Mutating a nanobody against a Bacillus manliponensis DUF3958 domain-containing protein

Target, the DUF3958 domain-containing protein: MNCDTEQKMNELNNKLQTISEEQRHNQFAIQKQEQRELALDQLKNQGRRVFDRVLETWYKDKELGHSFLDMRQDVQHTERKLTLELENEKEALRQEKKRLEDREHELYYERKKLSSEVKS

Starting nanobody, numbered sequentially along the chain: QVQLQESGGGLVQAGGSLRLSCAASEHIPGIGIAGWFRQAPGKEREFVAAILWALGSAYYADSVKGRFTISRDNAKRTQYLQMSSLKPEDTAVYYCAAFSADNPLNPDDVEDYWGQGTQVTVSS

Folding the sequences together gives this model.
């Protein structure tokens, strides 16, 4: 009907397609982040068991004992750093998910409004 | 069964270098710590060096700091002990070891693996 209205509708549909692609990318990133959390938890559990077993068995060697205490501190520091990085990444992905959902709703509302103007 | 195999031992003059290797016969799931211990005649087995398998961080007994370097190659299932500036006091049988925990469904899954030892003799 109206070339100006048809061009605006095409622009809205293009923007909705872009948002849909960004939402798919965001969902893949969320899934990857969740897998990284599980992997970190598994590594932390394995490390604790190994450290406990070695210390129970071999701590009579003073140099081994000191070395294992240093190892534990290094591992704990690294685990805390990685945990914080994963938590920050998780929050950023959740914020992006919300932003994309809000933008999608705005574009659907604009398209619905434009469609009702054509009827009139 | 996982078996550890040492190689690279032998006779060397003081001040010389040797590189010990320790290869696992198969992948060790859940490997956490690998290392080397040594035992001289009439003495107790003592710690030499250890490496955190995942991080690659290395730790040493004071008597070998600055002279020995431990490393690992996960793809080859192998750890290495590079020994430099060797002294007669380094003469011993050297044992490689690995410590693992793999199966969260089995609380007794923590295992230690030991090689049979390789002789290092440093002549004056």
């Amino acid at each position: 009907m109206n070339c100006d209205t048809e061009q605006k509708m095409n622009e809205l549909n293009n923007k909705l397609q872009t948002i849909s692609e960004e939402q798919r990318h965001n969902q893949f990133a969320i899934q990857k982040q969740e897998q990284r959390e599980l992997a970190l938890d598994q590594l932390k559990n394995q490390g604790r068991r190994v450290f406990d077993r070695v210390l129970e068995t071999w701590y009579k060697d003073k140099e081994l004992g000191h070395s294992f205490l240093d190892m534990r501190q290094d591992v704990q520091h690294t685990e805390r750093k990685l945990t914080l990085e994963l938590e920050n990444e998780k929050e950023a992905l959740r914020q992006e998910k919300k932003r994309l959902e809000d933008r999608e709703h705005e574009l659907y509302y604009e398209r619905k409004k434009l469609s009702s103007e054509v009827k009139s | 069964q996982v078996q550890l195999q040492e190689s690279g031992g032998g006779l060397v003059q003081a001040g010389g270098s040797l590189r010990l290797s320790c290869a696992a016969s198969e992948h060790i799931p859940g490997i956490g710590i690998a290392g080397w211990f040594r035992q001289a005649p009439g003495k107790e087995r003592e710690f030499v060096a250890a490496i955190l398998w995942a991080l690659g961080s290395a730790y040493y007994a004071d008597s070998v700091k600055g002279r020995f370097t431990i490393s690992r190659d996960n793809a080859k299932r192998t750890q290495y002990l590079q020994m430099s500036s060797l002294k007669p006091e380094d003469t011993a049988v050297y044992y490689c070891a690995a410590f693992s925990a793999d199966n969260p469904l089995n609380p007794d899954d923590v295992e230690d693996y030991w090689g049979q030892g390789t002789q290092v003799t440093v002549s004056s």

All structures and binding changes here came from computational prediction, and none was measured.

The first round made Tyr59Arg in the binder's CDR2, where the tyrosine lay against the target's Asp70 and Met71 and hydrogen-bonded to Asp74. Applied to this binder, the mutation was predicted to be beneficial. The arginine kept that packing, reached the target's Ser67, and formed salt bridges with Asp70 and Asp74, while the binder's Ser57 gained a hydrogen bond to Asp74. A long, positive side chain probably suited these acids, which sit a helical turn apart. This variant became the parent sequence.

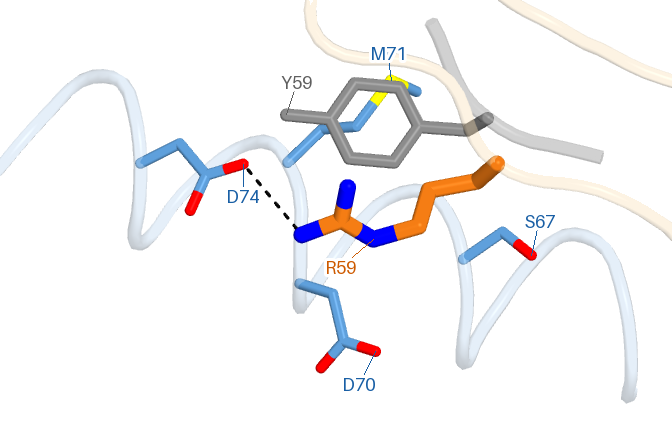
Tyr59Arg beside the target's Ser67, Asp70, Met71 and Asp74, with the old side chain gray, the new one orange and target residues blue. The close-ups each come from a single predicted structure, whose polar contacts are dashed; some don't hold up in repeat predictions, and the text doesn't count them.

Round two tried Leu52Lys, at a CDR2 leucine that rested on the target's Phe51, Met71 and Val75. I'd call it a loser for predicted binding, and the parent sequence stayed. The lysine still touched Phe51 and Val75 but lost Met71, and the binder's Ser57 lost its hydrogen bond. Placing a charge on this greasy patch was the likely cost.

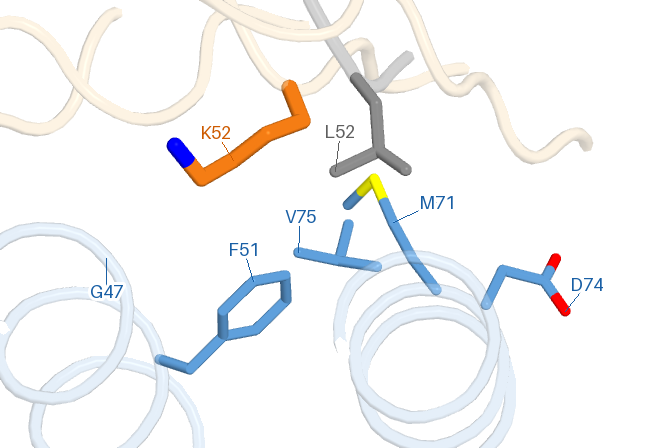
Leu52Lys with the target's Phe51, Met71, Asp74 and Val75.

Round three combined Leu55Trp + Ser57Val in CDR2. The leucine had packed against the target's Val75 and Thr78, and the serine had hydrogen-bonded to Asp74. What the pair produced in the model was weaker binding, so neither was kept. The tryptophan spread onto the target's Leu40, Leu43, Glu79 and Leu82, while the valine touched Asp74 with no hydroxyl to offer it. The lost hydrogen bond or the added bulk could have been responsible.

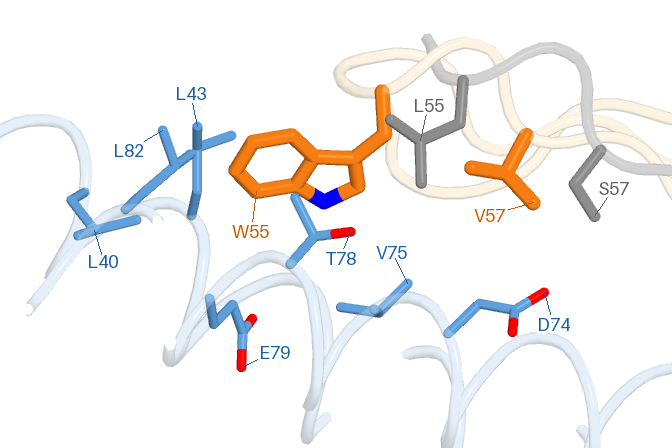
Leu55Trp + Ser57Val among the target's Leu40, Leu43, Asp74, Val75, Thr78, Glu79 and Leu82.

Round four moved to CDR3 with Asp108Ser, at an aspartate that only grazed the target's Arg49. The mutation was predicted to be neutral and was not carried forward. The serine was just as marginal, suggesting that the negative charge had contributed little in this parent sequence.

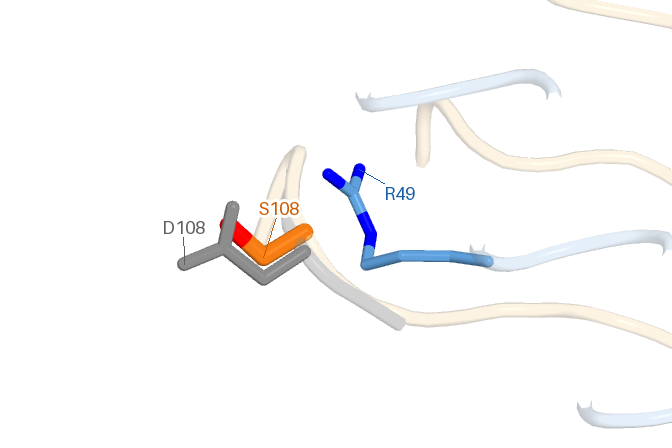
Asp108Ser near the target's Arg49.

Round five made Arg59His, replacing the binder arginine that paired with the target's Asp70 and Asp74. On the prediction, I'd call it a heavy loser, and Arg59 stayed. The histidine kept a hydrogen bond to Asp74 and touched Asp70 and Met71, but the salt bridges vanished and the nanobody shifted. Its framework lost contact with the target's Trp58 and a backbone hydrogen bond to Asp61. Shorter and mostly uncharged, histidine presumably could not span the acids, though the shift may have added to the damage.

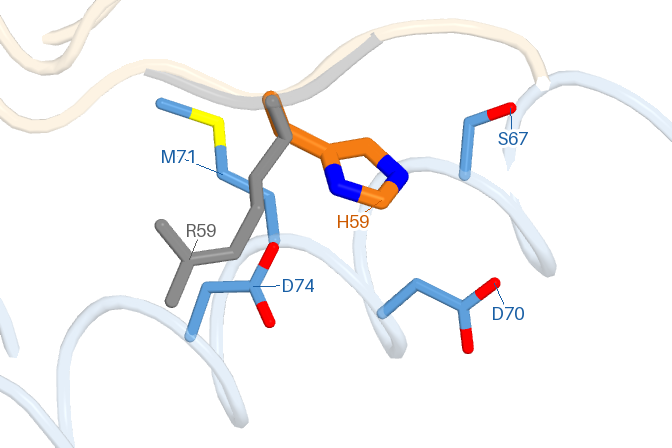
Arg59His with the target's Ser67, Asp70, Met71 and Asp74, the old binder laid onto the new pose.

Round six tested Asp108Gly, removing the CDR3 side chain that brushed the target's Arg49. It left predicted binding essentially unaltered, and the parent sequence stood. The glycine remained at the fringe of Arg49, so the interface apparently did not need a side chain here.

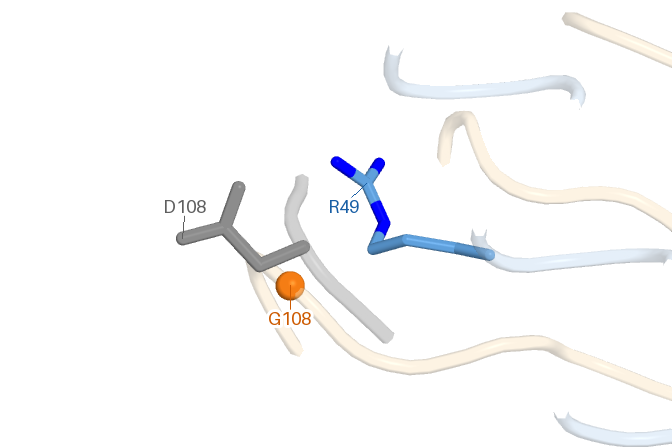
Asp108Gly near the target's Arg49.

Round seven put an aromatic ring at the same lightly engaged position with Asp108Tyr. This was also predicted to be neutral, and was set aside. The tyrosine found no lasting contact with the target. With serine, glycine and tyrosine all tolerated, the position probably lay too far out to matter much.

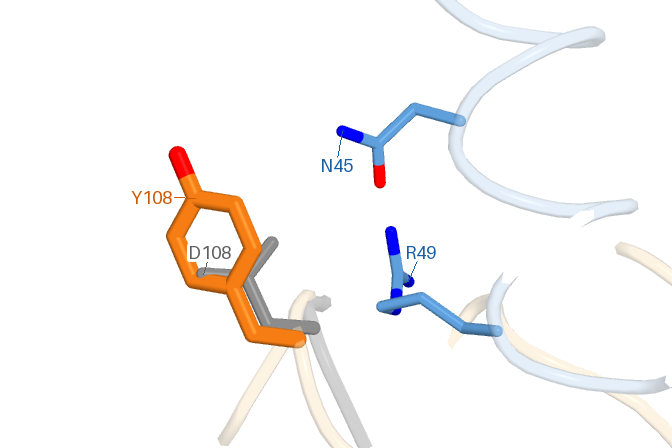
Asp108Tyr with the target's Asn45 and Arg49.

Round eight made Pro104Ser, at a CDR3 proline with no consistent target contact. I'd call this one a predicted winner, and it joined Arg59 in the parent sequence. The serine made no consistent contact either, so the contacts did not explain the gain. Releasing the proline's backbone constraint may have let the loop settle differently, but that is a guess.

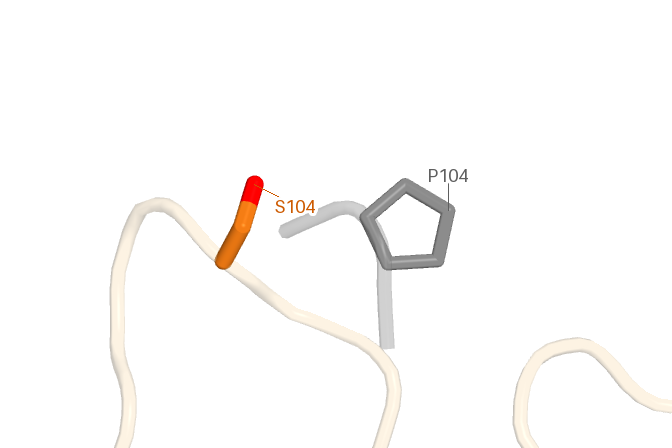
Pro104Ser, with the old binder laid onto the new pose and no target residue close enough to draw.

Round nine paired Phe99His + Asn103Trp in CDR3. The phenylalanine had sat on the target's Val54, and the asparagine had lightly touched Arg49. What they produced was far weaker predicted binding, and both were discarded. The model could no longer place the nanobody reliably, leaving no new contacts to interpret. A more polar ring might have suited Val54 poorly, or the tryptophan might have crowded the loop, but the two were not tested apart.

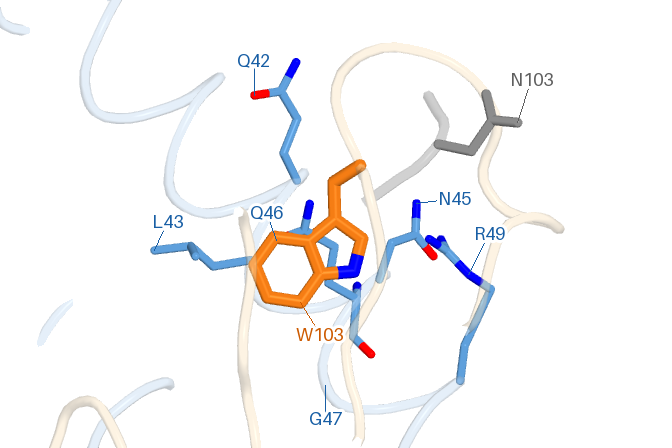
Asn103Trp near the target's Gln42, Asn45, Gln46 and Arg49, with the variant laid onto the earlier design's pose.

Round ten made Asp109Ser + Val110Ala, also in CDR3. The aspartate had just reached the target's Arg49, while the valine packed on Arg49, Val50 and Arg53 and had a backbone hydrogen bond to Arg53. Applied together, the mutations were predicted to be neutral and were not kept. The alanine lost Val50 but retained the rest, Ser109 made a backbone hydrogen bond to Arg49, and the binder's Asn103 engaged the target's Gln46 and Arg49. Small gains and losses may have cancelled.

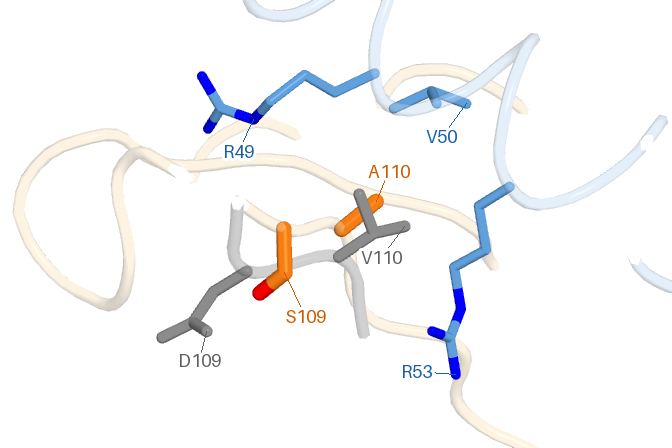
Asp109Ser + Val110Ala against the target's Arg49, Val50 and Arg53.

Round eleven tried Leu52Ile, at the CDR2 leucine on the target's Phe51, Met71 and Val75. I'd call it neutral for predicted binding, and the leucine stayed. Isoleucine held Met71 and Val75 while letting go of Phe51. Set beside the lysine result, this suggested that hydrophobic character mattered more here than exact shape.

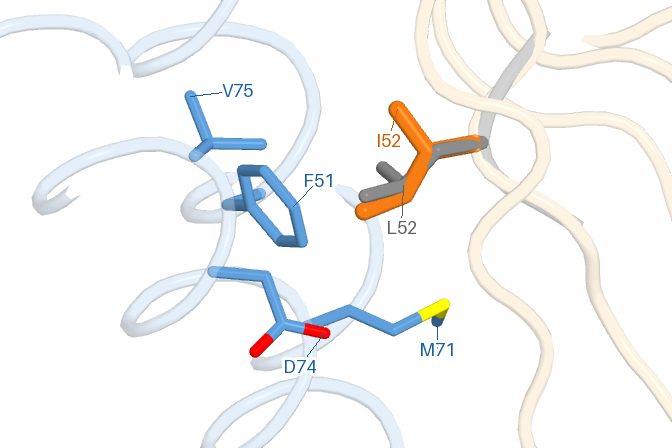
Leu52Ile with the target's Phe51, Met71, Asp74 and Val75.

Round twelve made Pro107Lys, at a CDR3 proline on the edge of the target's Arg49. Computed binding came out about the same, so the parent sequence was unchanged. The new residue made a backbone hydrogen bond to Arg49, and the binder's Asn103 touched the target's Gln46. The flexible lysine could presumably keep its charge away from the arginine.

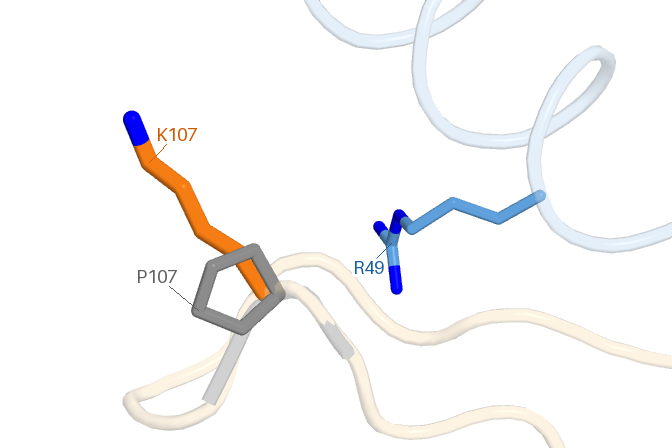
Pro107Lys near the target's Arg49.

Round thirteen combined Arg59Tyr + Ala101Leu. The arginine had bridged the target's Asp70 and Asp74, while the CDR3 alanine sat against Gln46 and Arg49, with a backbone hydrogen bond to Gln46. The pair was predicted to be severely detrimental and was dropped. No trustworthy binding arrangement emerged. Tyrosine could not supply the salt bridges, but the starting design had docked with it, so I suspect the leucine or the combination also hurt.

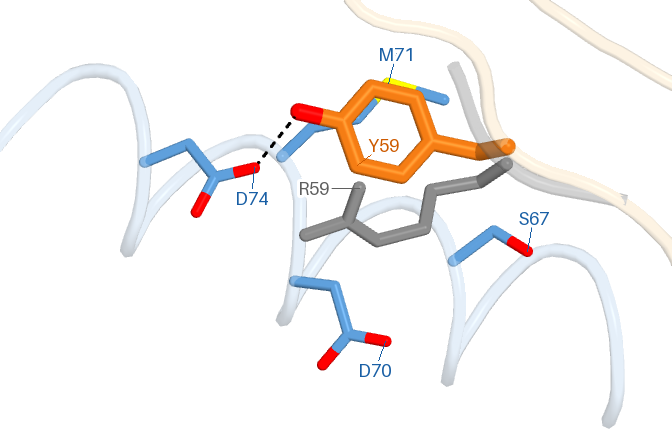
Arg59Tyr with the target's Ser67, Asp70, Met71 and Asp74.

Round fourteen tested Leu55Val, at the CDR2 leucine lying on the target's Val75 and Thr78. Going by the model, I'd call it a loser, and Leu55 was retained. The valine had no stable contact with the target, most likely because it was too short to reach the helix.

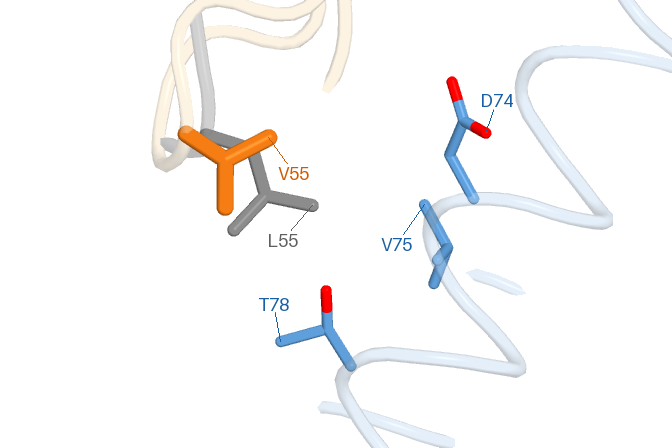
Leu55Val with the target's Asp74, Val75 and Thr78.

Round fifteen made Gly32Leu + Ala101Asn. The CDR1 glycine had no regular target contact, and the CDR3 alanine lay against the target's Gln46 and Arg49. What this pair produced was tighter predicted binding, and both were kept. The leucine packed on Gln46, as did the binder's Asn103, while Asn101 preserved the backbone hydrogen bond to Gln46 and added a hydrogen bond to Arg49. Extra packing and a polar partner for the arginine could each have helped, and neither mutation can take sole credit.

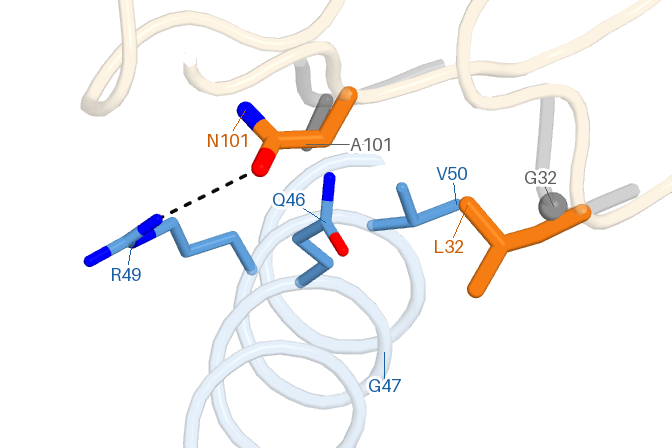
Gly32Leu + Ala101Asn beside the target's Gln46, Gly47, Arg49 and Val50.

The best design overall carried Gly32Leu + Tyr59Arg + Ala101Asn + Pro104Ser. It was predicted to bind far better than the start, although confidence in its modelled interface was only moderate.

Final sequence: QVQLQESGGGLVQAGGSLRLSCAASEHIPGILIAGWFRQAPGKEREFVAAILWALGSARYADSVKGRFTISRDNAKRTQYLQMSSLKPEDTAVYYCAAFSNDNSLNPDDVEDYWGQGTQVTVSS

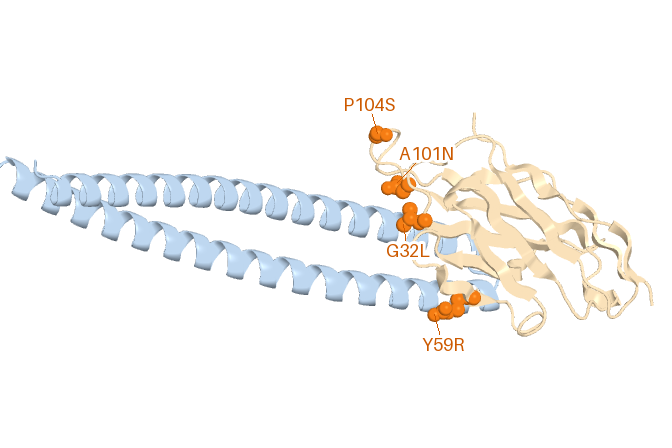
The final complex, with the target pale blue, the binder pale orange and the side chains that differ from the start as orange spheres.

For this target, the predictions favored arginine at binder position 59, facing the target's Asp70 and Asp74. Beside it they favored leucine or isoleucine at binder position 52, on the target's Met71 and Val75, and a side chain with leucine's reach at 55, on Val75 and Thr78. The binder's Ser57 offered Asp74 a further hydrogen bond. Around the target's Gln46 and Arg49, they favored Leu32 and Asn101 together, with Ser104 helping for reasons the contacts did not show. Binder positions 107 to 110 tolerated the changes tried, even though Asp108 formed a salt bridge with the target's Arg49 in the final model.

The rest of the modelled interface was largely hydrophobic. The binder's Ile33, Phe47 and Ala50 gathered around the target's Phe68, its Phe37, Arg45 and Trp114 lay against Trp58, and its Phe99 covered Val54, though none of these was mutated alone. The predictions argued against histidine at binder position 59, lysine at 52 and valine at 55, and against the pairs Leu55Trp + Ser57Val, Phe99His + Asn103Trp and Arg59Tyr + Ala101Leu.